User: The target is the molybdopterin synthase sulfur carrier subunit from Planctomycetota.

Target sequence: MPKVFIPASLRLAANGLREVELPGATVRELVLALEQRFPALKGRLREEDKLRAGLAVSIDSTVSLRGLMQEVAPSSEVHFLAAIGGG

Starting binder: MSVLRLIFRLFIIVLKSGDKDDIEDFLDDASFLLKVQSKKKKDKKIYKRVEKLLELGKRELRKNGSKKYRKALRKILRKMGFEVELYEEESSDQ

Co-folded model of the target and the binder:
């Protein structure tokens, strides 16, 4: 399962966790799994079917420009980076 | 684009538009990402240099209170821009 690192601005909404392992083969699937596991994250990572403005995703050593469509391997480490916390 | 360039571009945005908490959260997240990357990248001293700049930024943010931290962080951002350019030159020499 991919390992997803929660940005500092959103860790409270993720019950204080810094990282979680989640099922998913795309960033979209990981975001939906995060929202299901932590309902307080709903609306914090995406707006409708797009990654939230001001949020970026890095998969392993590579910055993704494909947003929610980006594919993710089972061994991947996924980092979300936020310039503005949204809150 | 590289993780270094992404962090540099986001740092510009957060320094212009973010409050102190936004900047601190960004510096924490960016520093952690670079720490992970520097352990995975053999002989990538540039990742360690940028990580150290971000850690210095976190110290300046805490140290300077309400008004002078932005000036200190702008100096750090300028140094980071130099390091990102150096990384891109080294990568293009391959």
């Amino acid at each position: 399962m991919p390992k997803v690192f929660i940005p500092a601005s959103l860790r409270l909404a993720a019950n204080g966790l810094r990282e979680v392992e989640l099922p998913g083969a795309t960033v979209r699937e990981l975001v939906l799994a995060l929202e299901q596991r932590f309902p307080a994250l709903k609306g914090r990572l995406r707006e409708e079917d797009k990654l939230r403005a001001g949020l970026a995703v890095s998969i392993d050593s590579t910055v993704s420009l494909r947003g929610l469509m980006q594919e993710v391997a089972p061994s991947s480490e996924v980092h979300f980076l936020a310039a503005i916390g949204g809150g | 684009m590289s993780v270094l360039r992404l962090i540099f571009r986001l740092f510009i945005i957060v320094l212009k538009s973010g409050d102190k908490d936004d900047i601190e959260d960004f510096l924490d997240d960016a520093s952690f990402l670079l720490k992970v990357q520097s352990k995975k990248k053999k002989d990538k001293k540039i990742y360690k240099r940028v990580e150290k700049l971000l850690e210095l930024g976190k110290r300046e943010l805490r140290k300077n209170g309400s008004k002078k931290y932005r000036k200190a962080l702008r100096k750090i951002l300028r140094k980071m821009g130099f390091e990102v350019e150096l990384y891109e030159e080294e990568s293009s020499d391959q």

All structures and outcomes here are computed, not measured. What happens to binding when the binder carries D29I and L33S?

Reply: Predicted binding deteriorates sharply, and no reliable complex emerges. In the starting binder's second helix, D29 forms a salt bridge with target R11 and a hydrogen bond to the A8 backbone, while L33 rests on target H79 and L81. Isoleucine cannot make those polar bonds and serine offers little hydrophobic surface, so either could be responsible.

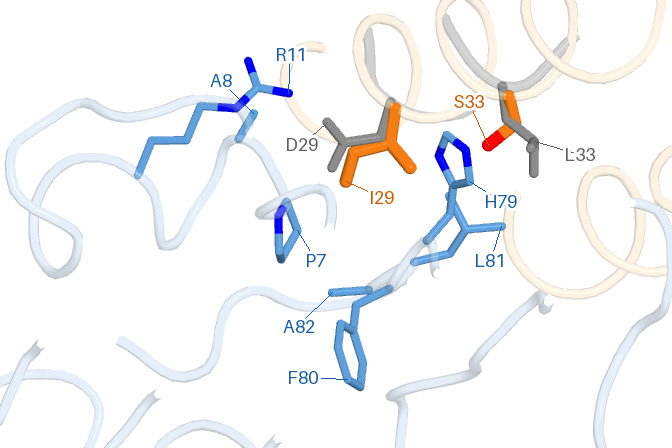
D29I and L33S overlaid on the earlier pose near target A8, R11, H79 and L81, with old side chains gray, new ones orange and target residues blue. Only one of the repeated predictions is pictured each time, with dashes for its possible hydrogen bonds; the discussion ignores those that don't recur across predictions.

User: Give me a call on L33F with Q37W: keep, cut, or indifferent?

Reply: Cut; predicted binding worsens. F33 adds contact with target S58, but W37 loses glutamine's hydrogen bond to target S61, and binder F32 leaves target H79. Two large rings may crowd this face.

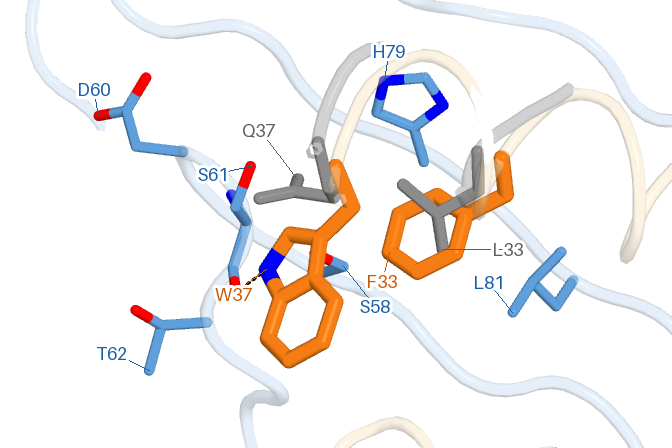
L33F and Q37W beside target S58, S61, H79 and L81.

User: Would S2D with V3L change how the binder holds the target?

Reply: No, predicted binding is essentially the same, so the starting binder remains the working design. Position 2 only grazes target V63 either way. Position 3, in the first helix, trades contact with target S61 for V63.

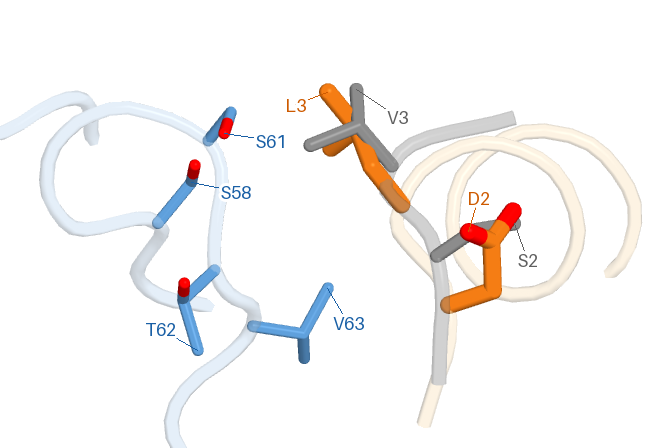
S2D and V3L near target S61 and V63.

User: What happens with V3Q and S17A?

Reply: Binding probably improves, and this becomes the working design. Valine touched target S61; Q3 also reaches V63 and hydrogen-bonds to S58 and the D60 backbone. An amide seems suited to this polar patch, though S17A, still just brushing target I84, may contribute. Elsewhere, binder D28 gains a salt bridge to target R18, while binder Q37 loses its S61 contacts.

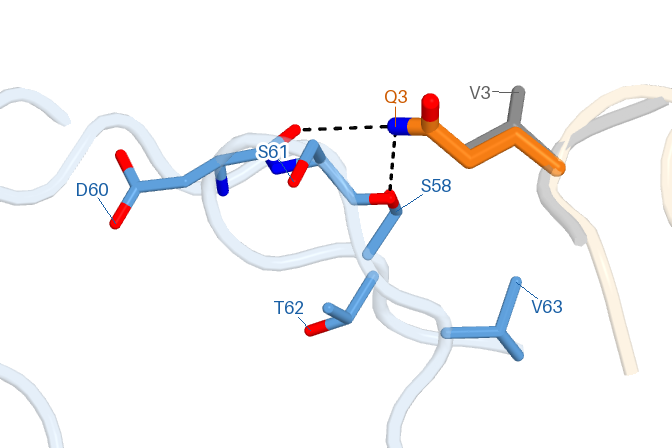
V3Q beside target S58, D60, S61 and V63.

User: Keep or cut L10F with K40M?

Reply: Cut; predicted binding worsens greatly. L10, in the first helix, rests on target L81, whereas phenylalanine spreads across G54 to A56 and L81 to A83. Meanwhile, M40 forfeits the loop lysine's salt bridge to target E77. Crowding or the lost charge could outweigh the extra contact.

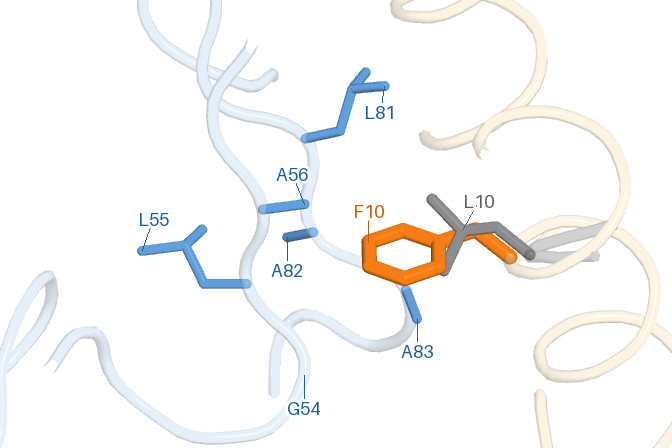
L10F among target G54, A56, L81 and A83.

User: Would D28E with E89A bind any differently from the working design?

Reply: Yes, more strongly in the prediction, so both carry forward. In the second helix, D28 pairs with target R11 and R18, while E28 here retains only R18. Position 89 makes no lasting target contact. The contacts don't explain the gain, though glutamate generally suits helices better than aspartate.

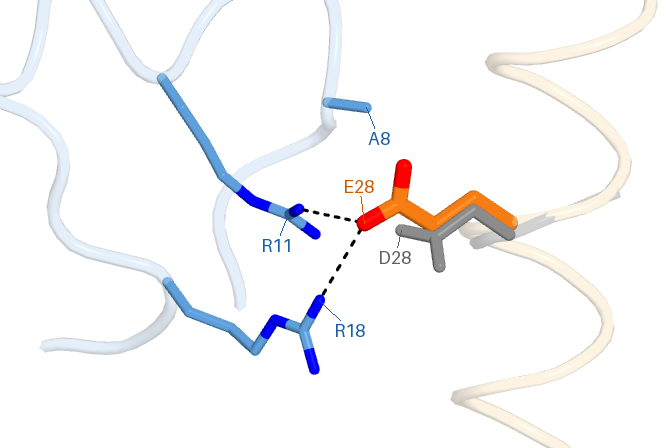
D28E near target A8, R11 and R18.

User: What happens when the binder carries L10Q and Q37F?

Reply: Binding probably deteriorates a great deal. Q10 still touches target L81 and adds hydrogen bonds to the G54 and L81 backbones, but these may not repay burying a polar group. F37 lies against target S61, giving up the hydrogen bond that Q37 now makes to the D60 backbone.

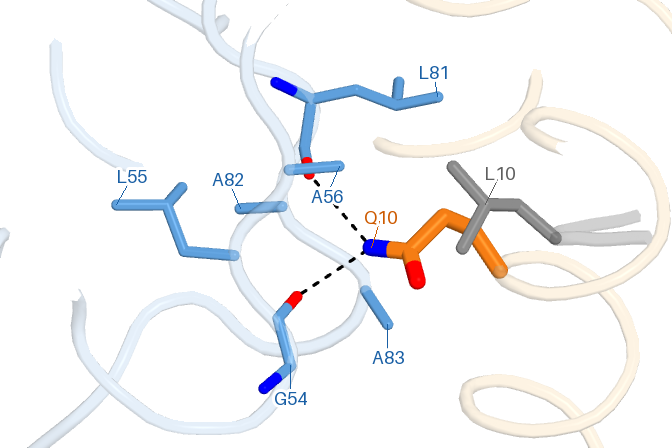
L10Q beside target G54, A56 and L81.

User: What is your call on F32T?

Reply: Keep; predicted binding improves. In the second helix, phenylalanine touches target F5, R18 and H79, and threonine only F5. However, binder V36 now reaches F5 and H79, and binder E28 meets target A8. The smaller residue plausibly lets its neighbors settle closer.

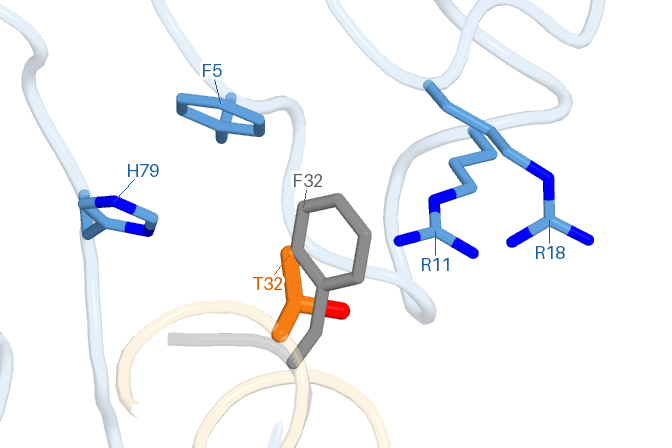
F32T near target F5, R18 and H79.

User: Would K41H with D43Y make a difference?

Reply: Yes, the candidate is predicted to bind more strongly and becomes the working design. Both positions lie in a binder loop: 41 skims target S61 before and after, and 43 has no stable contact. Binder V36 even loses target H79, so the contacts leave this gain unexplained.

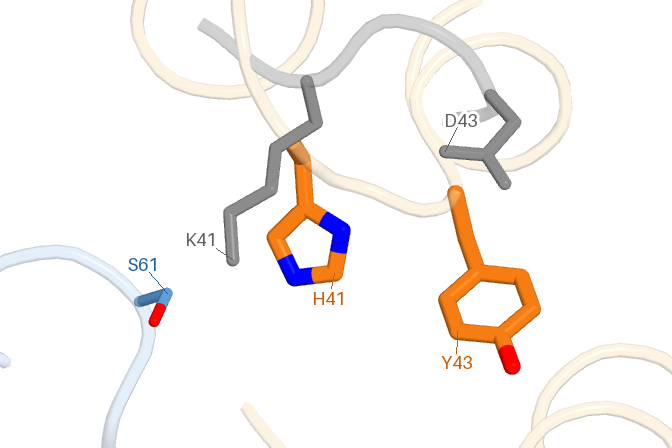
K41H and D43Y with target S61.

User: What happens to binding with K67R?

Reply: It probably stays level, and the working design keeps lysine. The mutation preserves the positive charge at a loop position where neither residue steadily touches the target.

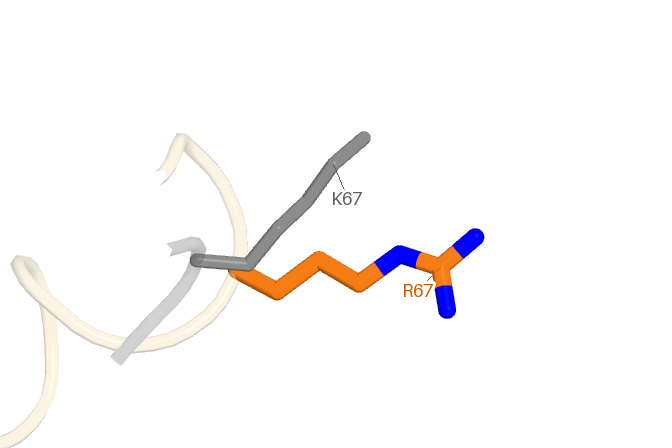
K67R, with no target residue close enough to be drawn.

User: Is G18Q one to keep, cut or shrug at?

Reply: Cut; predicted binding falls steeply, with no dependable pose. Binder G18 sits in the loop after the first helix and scarcely touches target I84. Glycine may permit a turn that glutamine strains, or there may be no room for a side chain.

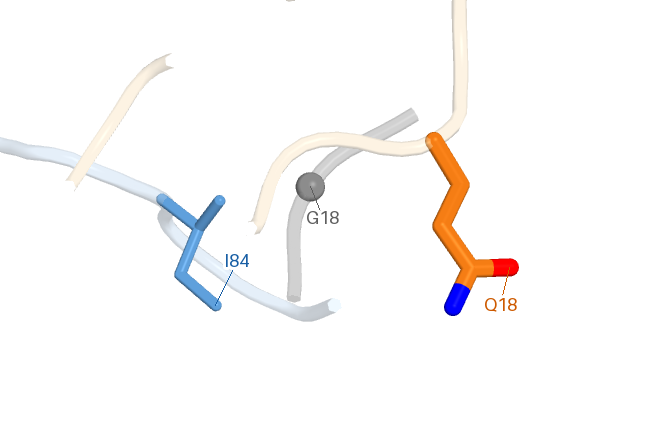
G18Q overlaid on the earlier pose near target I84.

User: Would L10Y together with G18Q bind differently from the working design?

Reply: Yes, far more weakly by prediction, again without a credible pose. Tyrosine replaces the leucine resting on target L81, but G18Q alone already has this effect, so the candidate reveals little about position 10.

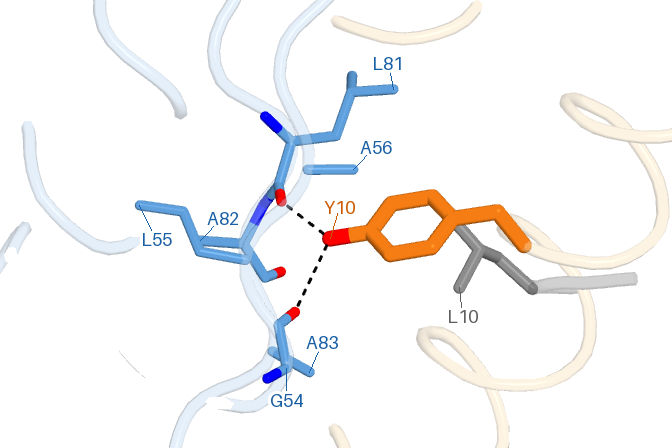
L10Y with target G54, A56, L81 and A83.

User: What happens with L10Y and D19G?

Reply: Binding probably deteriorates severely. Beyond leucine's contact with target L81, Y10 reaches A56, A82 and A83 and hydrogen-bonds to the G54 backbone. Loop position 19 has no steady contact either way. The ring may fit poorly, although an added glycine could also loosen the binder.

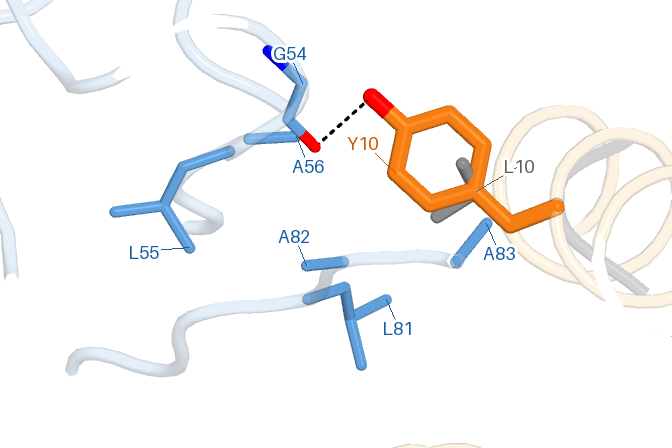
L10Y against target G54, A56, L81 and A83.

User: Give me a call on D22I with E28Q.

Reply: Cut; predicted binding is much worse, and no convincing complex forms. In the working design's second helix, D22 lies against target I84, while E28 touches target A8 and now pairs with both R11 and R18. Neutral glutamine cannot form those salt bridges, a plausible cause, but D22I is not tested separately.

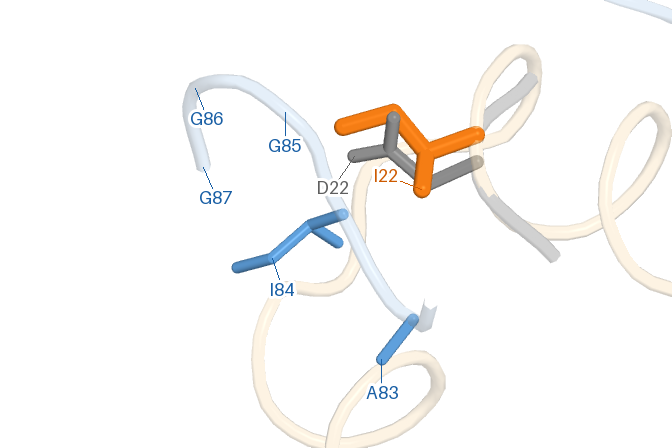
D22I overlaid on the earlier pose near target A83, I84 and G85.

User: Would L6W with I7L alter binding?

Reply: Yes, it is predicted to weaken. In the first helix, L6 sits on target A56 and V63, and tryptophan extends to S58 and L81. Position 7 hardly touches L81 either way. Despite some gains elsewhere, binder L10 loses L81 and binder Q3 loses target T62, suggesting that the ring displaces its neighbors.

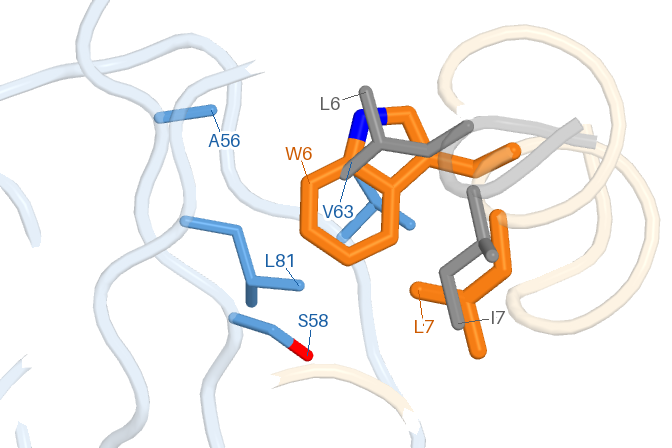
L6W among target A56, S58, V63 and L81.

User: What happens when the binder carries L10Y and I13Q?

Reply: Binding probably deteriorates sharply. Y10 again spreads beyond target L81 and bonds to the G54 backbone. One helical turn along, Q13 gives up isoleucine's contact with target A83 and merely grazes I84 and G87. Binder V14 also loses A83, so disrupted hydrophobic packing is a reasonable explanation.

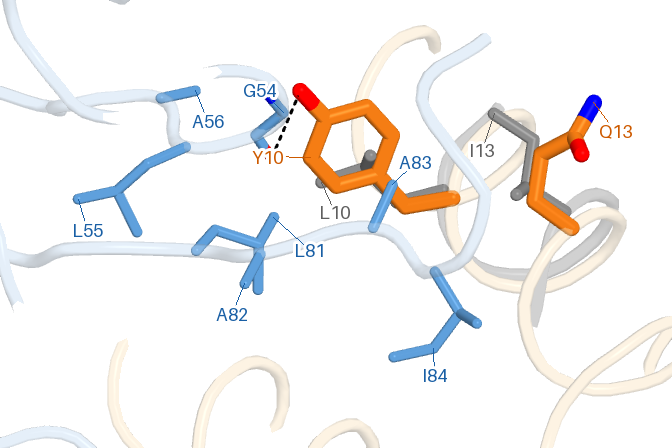
L10Y and I13Q near target G54, L81, A83 and I84.

User: Which design comes out best, and what does this target want?

Reply: The best carries V3Q, S17A, D28E, F32T, K41H, D43Y and E89A. It is predicted to bind far better than the start, with a confidently modelled interface.

Its sequence: MSQLRLIFRLFIIVLKAGDKDDIEDFLEDASTLLKVQSKKHKYKKIYKRVEKLLELGKRELRKNGSKKYRKALRKILRKMGFEVELYEAESSDQ

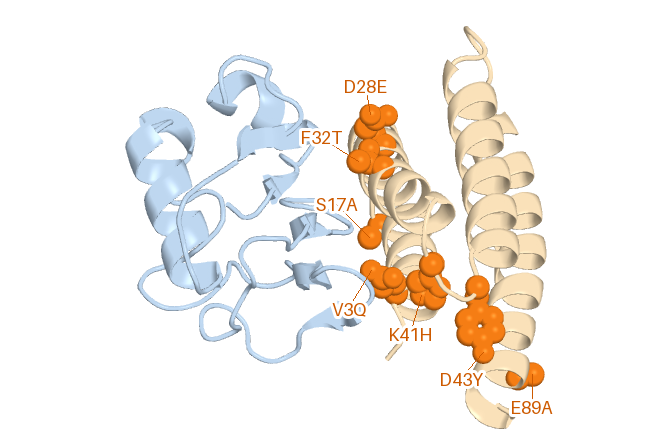
The final complex, with the target pale blue, the binder pale orange and side chains that differ from the start as orange spheres.

The predictions favor medium-sized aliphatic residues on the binder's first helix: L6 against target A56 and V63, L10 against L81, and I13 and V14 against A83. At the helix's start, they favor glutamine at 3, bonding to target S58 and D60.

On the second helix, they favor keeping acidic residues: E28 paired with target R11 and R18, D29 bonded to the A8 backbone, D25 by A8 and S9, and D22 by I84. Further along, compact T32 and V36 meet target F5, L33 meets H79 and Q37 bonds to the D60 backbone, while K40 in the following loop pairs with E77.

The predictions argue against replacing binder G18 with glutamine, placing larger rings at 6, 10, 33 or 37, putting polar residues at 10, 13 or 33, and removing charges at 22, 28, 29 or 40. Only G18Q and F32T are isolated among the mutations that shift the outcome, so the other preferences are inferences from pairs. Throughout, extra contacts alone are a poor guide to predicted binding.